Researcher: A glutamate stands out on this target, where a short loop runs into a helix and several binder side chains converge. The protein is the PIN domain nuclease of a bacterial toxin-antitoxin system, and the binder is a 90-residue minibinder.

The target sequence: MKLLLDTQAFLWMQVSPERLGPKAIRLVQDPANELLLSSASSWEIAIKYAIDKLPLPEPPSKYVPDRMASSGVTALPIAHSHALHVADLPQHHRDPFDRLIIAQARMDRLTVLTADRTFDKYDVKVRWAA

The starting binder: MAVRMSRENLFRFKEELSKRYSFEMYLGLNGRIEANVYRHRDGSSARLTIVLRGDDNYEVFIYVRGRDERLAREFFEEIMRIALRYEKRR

Predicted starting complex, target first:
Amino acid sequence: MKLLLDTQAFLWMQVSPERLGPKAIRLVQDPANELLLSSASSWEIAIKYAIDKLPLPEPPSKYVPDRMASSGVTALPIAHSHALHVADLPQHHRDPFDRLIIAQARMDRLTVLTADRTFDKYDVKVRWAA
Amino acid sequence: MAVRMSRENLFRFKEELSKRYSFEMYLGLNGRIEANVYRHRDGSSARLTIVLRGDDNYEVFIYVRGRDERLAREFFEEIMRIALRYEKRR
């Protein structure tokens, strides 16, 4: 399956894999699954790093691509249609990054890997990261 | 030889090592949890391979490298002593 990682799940893979549940570990280990990271997550990481809310051992412009390559995660770009689809989502989240990830998953028929139970309130397939 | 830990104790073990050493832990391409441990005072290093067996059983394998066999053994014993505090009791 195509598995869209939310930002937290991706970061857990890189620095706190013990926080991933056993089912999530088996999903990301399965070579039949394609792991995707949205540009929305890269954007969130860059912002949080710049405002000192997310320490990284190197700048996000090196860290994120290097860790995507080393963990087999493929980039998922944002199209205008993804960004505009956010307007059609119910108001369960205030976080614009999460809302964009949900919009991409709905439009591209992706399953989301997340520990945030709020994702279950949307019409999107979810697998639990924890 | 592996030290078996619950998920909660693996987290605590990671936190204790992070306070003492340069430490990183990540999910590698093979799907195994890998960790690198570096002791700054003498440059000793260790690699941990962590394998999930079942629902809540993390087997921690410790491999130490160094230029000096005595320092490597000392570092292995130091990490093992810490790891055993977090060992699953059954």

Modeller: That glutamate is target E18, which meets the binder's first helix. The binder's strands and a loop cover nearby helical surface, including target M13, P17, P22, I25 and S70. All structures and outcomes here are model predictions, so experiments might show something different. Each round is compared with the reference, the best design so far.

Researcher: Binder M25 rests against target P17, and the backbone of G31 hydrogen-bonds to target Q29. Does the M25T/G31Y variant lose affinity?

Modeller: Yes, predicted affinity is lost. No reliable bound arrangement emerges. Threonine may be too short to cover the proline, or tyrosine may crowd a spot suited to glycine.

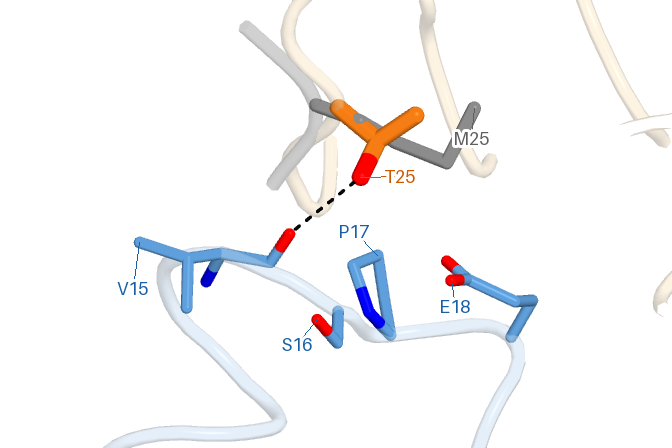
M25T near target P17 and E18, with the old side chain gray, the new one orange and target residues blue. Here and below, any dashes link polar atoms that lie close in one sampled model; some don't hold up in repeat predictions, and the text doesn't count them.

Researcher: Binder R7 hydrogen-bonds to the backbone of target E18 and R19. L27 shares a backbone hydrogen bond with target M13 and contacts M13 and V28. Any binding penalty from R7Q/L27Y?

Modeller: Yes, a predicted penalty. The binder's placement becomes uncertain. A rigid aromatic ring may fit poorly at 27, though the replacements cannot be separated here.

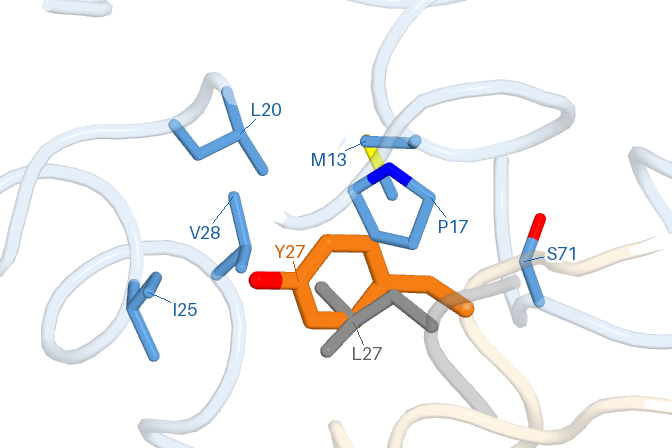
L27Y among target M13, P17, L20 and V28.

Researcher: Binder K14 hydrogen-bonds to target S16 and the V15 backbone, and lies along E18, forming a salt bridge. Is K14H a gain or a loss?

Modeller: Seemingly a loss, with no dependable pose predicted. Histidine is shorter and mostly uncharged, so it probably cannot serve all three partners as lysine does.

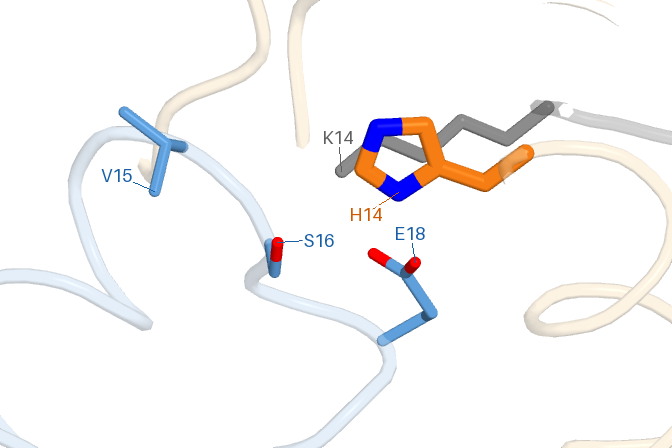
K14H beside target V15, S16 and E18.

Researcher: Binder D55, in a loop, only grazes target P22 and R26. Is D55I harmful or helpful to the complex?

Modeller: Harmful, the model suggests, and the docking becomes doubtful. Such faint contacts hardly explain it. Aspartate may support the loop's shape or complement the nearby arginine's charge.

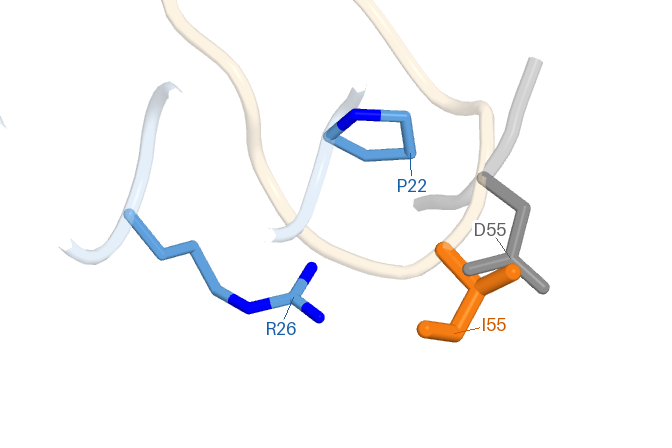
D55I near target P22 and R26.

Researcher: Binder R7 bonds to the target backbone at E18 and R19, while R32 just brushes target Q29. Would R7D/R32Q make the binder better?

Modeller: Probably not; it looks worse, and the model cannot place it with confidence. Aspartate cannot donate hydrogen bonds to backbone carbonyls and might repel target E18, but R32Q could contribute too.

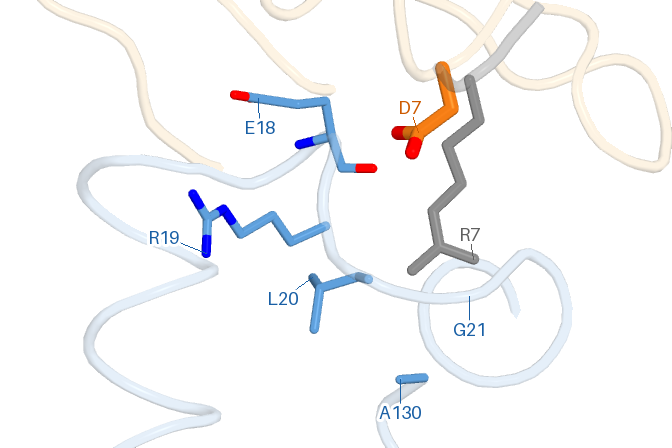
R7D near target E18, R19 and L20.

Researcher: Binder R7 and K14 both engage target E18, through its backbone and its charge respectively. Does R7H/K14R lose affinity?

Modeller: Yes, it is expected to, and no clear pose remains. Arginine keeps the charge at 14, so either its different shape or histidine's shorter reach at 7 may be responsible.

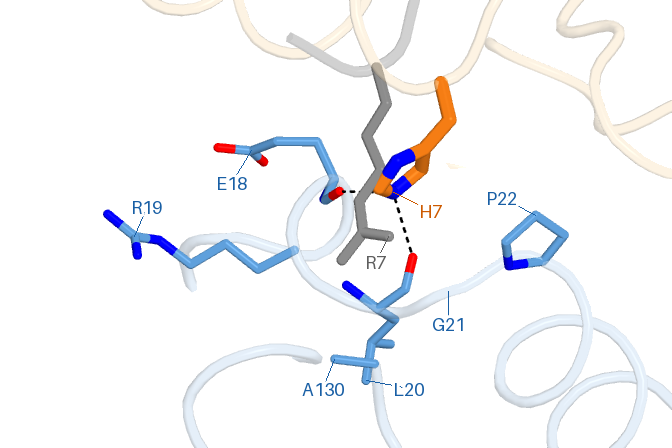
R7H near target E18, R19 and L20.

Researcher: Binder F11 leans on target E18, and L29 sits against target S70 and S71. Any penalty from F11I/L29R?

Modeller: None; the prediction is a bonus, and this becomes the reference. I11 still contacts E18, R29 only skims S70, and binder L27 loses touch with target V28. The contacts don't explain the gain. Arginine might suit those polar surroundings, but neither replacement is tested alone.

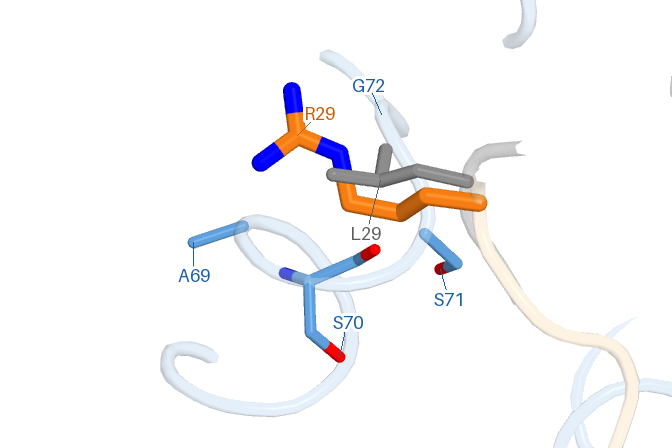
L29R beside target A69, S70 and S71.

Researcher: Binder Y26 lies against target Q14. Is Y26F a gain or a loss for binding?

Modeller: Seemingly neither; a wash in the model, so tyrosine stays. Phenylalanine makes only glancing contact with target M13, Q14 and P17. The hydroxyl apparently contributes little.

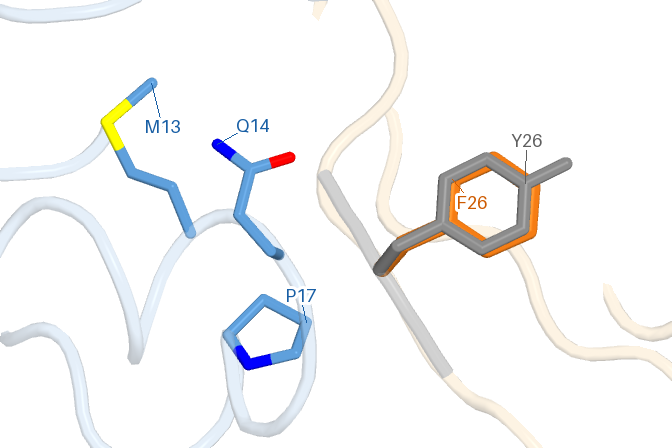
Y26F near target M13, Q14 and P17.

Researcher: Binder R7 now lies along target R19 as well as bonding to the backbone, and K14 ties together target V15, S16 and E18. Is R7A/K14F harmful or helpful?

Modeller: Predicted to be very harmful. The complex has no convincing arrangement. Neither new side chain can form hydrogen bonds or a salt bridge, which probably leaves the first helix poorly anchored.

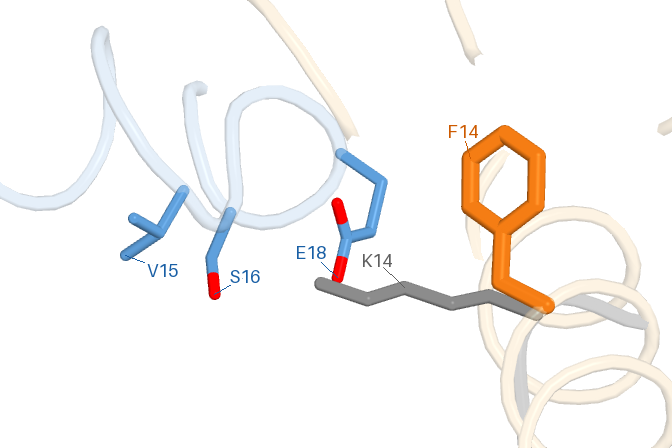
K14F overlaid on the earlier design's pose, beside target V15, S16 and E18.

Researcher: Binder M25 covers target P17 and, in this reference, E18. Would M25N make the binder better?

Modeller: Probably not; it looks worse. Asparagine keeps the P17 contact and hydrogen-bonds to E18. Binder R7 also reaches target A130, and binder E15 forms a salt bridge with target R19. These additions apparently fail to repay the loss of methionine's nonpolar cover.

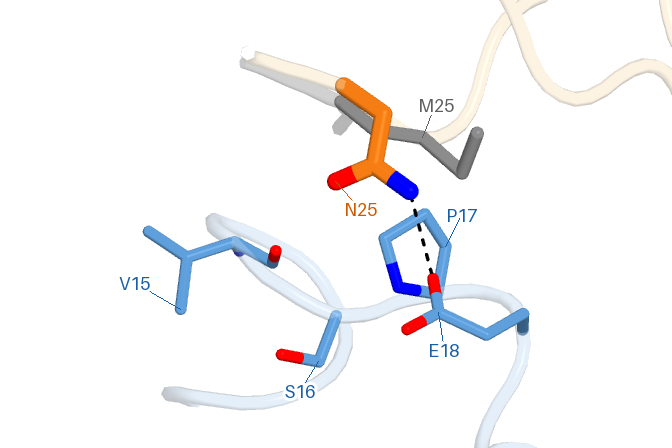
M25N beside target P17 and E18.

Researcher: Binder R7 holds the backbone of target E18 and R19, and I33 presses against target P17. Does R7E/I33A lose affinity?

Modeller: Yes, predicted affinity falls sharply, and the binding mode is unresolved. Glutamate brings negative charge near E18, while alanine probably leaves a gap beside P17. Either could matter.

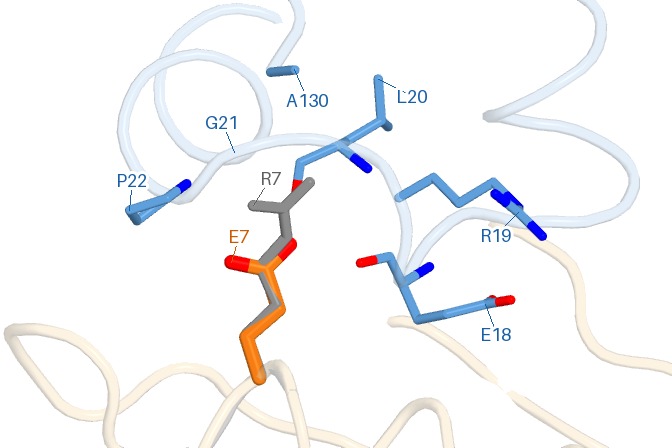
R7E overlaid on the earlier design's pose, near target E18, R19 and L20.

Researcher: Binder R7 and K14 supply hydrogen bonds along the target stretch from V15 to R19. Any penalty from R7V/K14S?

Modeller: Yes, a large computed penalty, with no trustworthy pose. Valine's side chain cannot hydrogen-bond, and serine lacks lysine's reach and charge, so both attachments may be gone.

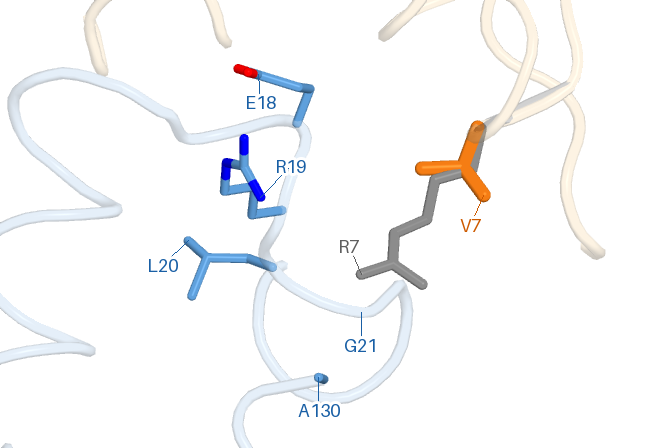
R7V overlaid on the earlier design's pose, near target E18, R19 and L20.

Researcher: Binder L27 keeps its backbone bond to target M13 and touches M13 and Q29. Is L27N a gain or a loss?

Modeller: Seemingly a heavy loss, and the model finds no settled position for the binder. Asparagine is near leucine's size but polar, which suggests that this spot needs a hydrophobic side chain.

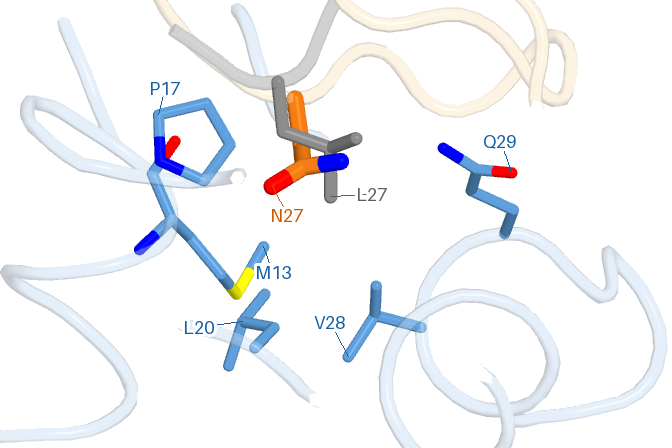
L27N among target M13, L20, V28 and Q29.

Researcher: Binder R7 still engages target E18 and R19, while G54 has only slight contact with target P22 and R26. Is R7Q/G54E harmful or helpful?

Modeller: Helpful by prediction, and both enter the reference. Q7 hydrogen-bonds to the backbone of target E18 and L20, so positive charge seems unnecessary there. E54 merely grazes R26, but its neighbours adjust. Binder L52 now contacts R26, the R53 backbone hydrogen-bonds to it, and D56 meets target P22, while D55 gives up a salt bridge with R26. Credit cannot be assigned, though the result points toward L27Y as the trouble in the earlier R7Q pairing.

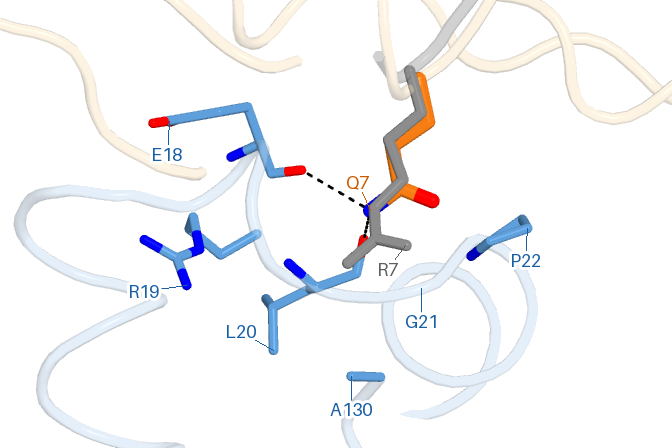
R7Q near target E18, R19 and L20.

Researcher: Binder L27 now contacts just target M13, with the backbone bond intact. Would L27M make the binder better?

Modeller: Probably, yes, and it becomes the reference. M27 retains that bond and touches target M13, P17, L20 and V28. Binder R29 also gains a backbone-to-backbone hydrogen bond with target S70. A flexible, nonpolar chain plausibly fills this hydrophobic patch better than branched leucine, bulky tyrosine or polar asparagine.

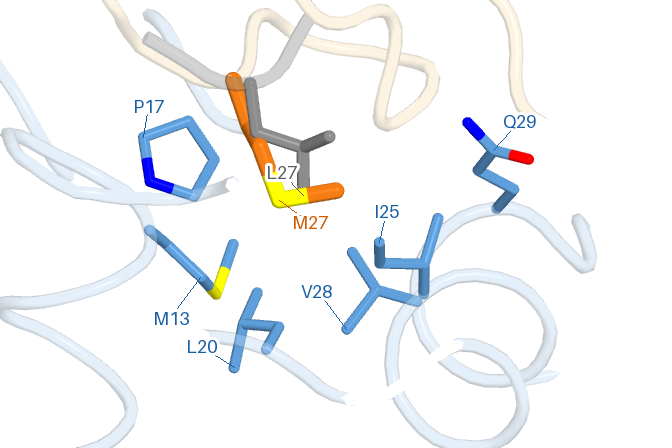
L27M among target M13, P17, L20 and V28.

Researcher: Binder L52 nestles against target P22, I25 and R26. Does L52Q lose affinity?

Modeller: Yes, a great deal in the prediction. Glutamine keeps only P22. Binder M27 also loses target L20, and the backbone bonds from binder R29 to target S70 and binder R53 to target R26 disappear. Leucine's nonpolar fit probably helps seat the whole sheet.

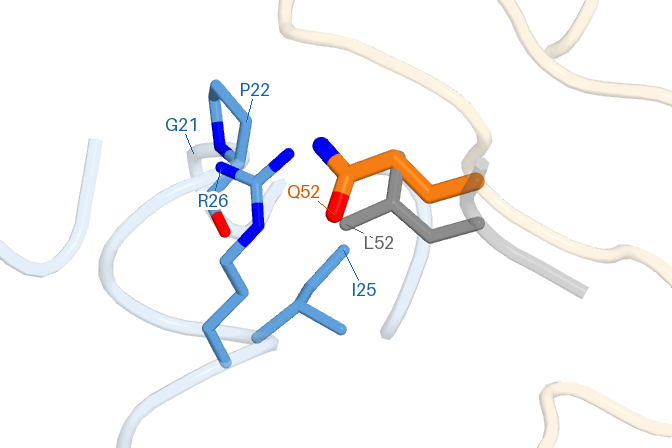
L52Q beside target P22, I25 and R26.

Researcher: Binder K14 still links target V15, S16 and E18, whereas S18 has no lasting target contact. Any penalty from K14H/S18K?

Modeller: Yes, a modelled penalty. H14 touches S16 and E18 and hydrogen-bonds to E18, but the salt bridge and the bonds to V15 and S16 are gone. Binder K18 finds no regular partner. Binder I11 and E15 gain a contact and a salt bridge, respectively, with target R19, without making up the difference. Since K14H also fares worse alone, it is the likelier cause.

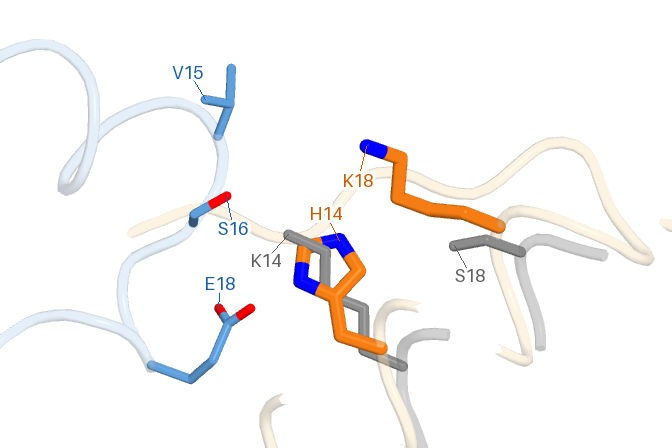
K14H, from the K14H/S18K variant, beside target V15, S16 and E18.

Researcher: Binder Q7 bonds to the backbone of target E18 and L20, and E54 lightly touches target R26. Is Q7I/E54W a gain or a loss?

Modeller: Seemingly a large loss in computed binding. I7 only brushes E18, and W54 is no more engaged with R26 than glutamate is. The missing hydrogen bonds are a plausible cause, though tryptophan may also disturb the loop.

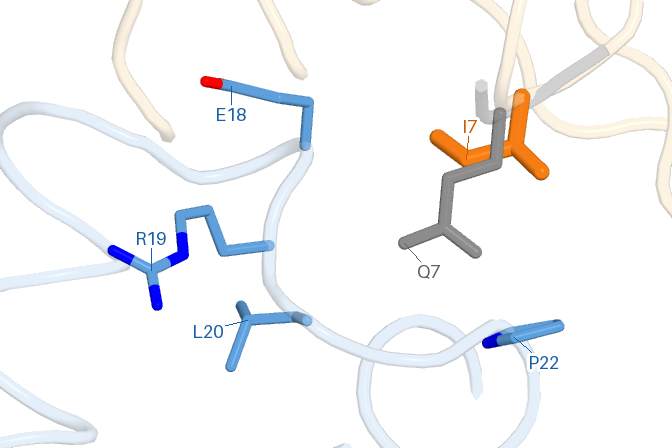
Q7I near target E18, R19 and L20.

Researcher: Which design is best overall?

Modeller: The one carrying R7Q/F11I/L27M/L29R/G54E. It is predicted to bind far better than the start, with a confidently modelled interface.

Its sequence: MAVRMSQENLIRFKEELSKRYSFEMYMGRNGRIEANVYRHRDGSSARLTIVLREDDNYEVFIYVRGRDERLAREFFEEIMRIALRYEKRR

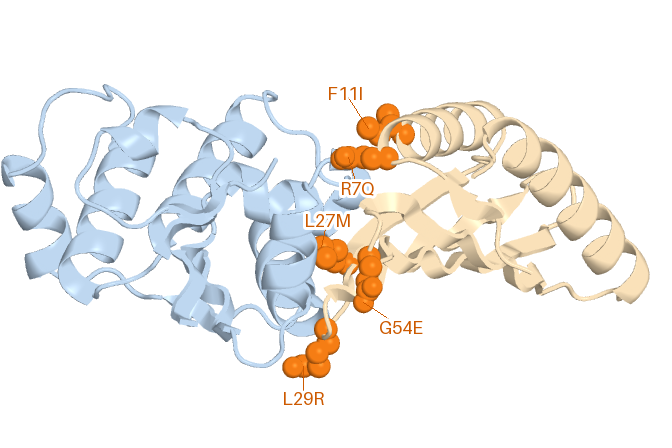
The final complex, with the target pale blue, the binder pale orange and side chains that differ from the start shown as orange spheres.

Researcher: What does this target want from a binder?

Modeller: Around target E18, the predictions favor long hydrogen-bond donors. Lysine at binder position 14 supplies the salt bridge and reaches target V15 and S16, while glutamine or arginine at 7 reaches the target backbone. Binder L10 and I11 add nonpolar contact with E18.

On the sheet, they favor hydrophobic side chains: methionine at 27 against target M13, P17, L20 and V28, methionine at 25 over P17, and leucine at 52 against P22, I25 and R26. Binder I33 and Y58 also cover target I25, and either tyrosine or phenylalanine serves at 26.

Polar links complete the modelled interface. Binder R29 bonds to the backbone of target A69 and S70, binder G31 to target Q29, and binder R53 and D56 engage target R26, the latter through a salt bridge.

The predictions argue against polar replacements at 25, 27 and 52, histidine at 14 and isoleucine at 55. Short, acidic or nonpolar residues at 7 also look unfavorable, though that evidence comes only from paired replacements.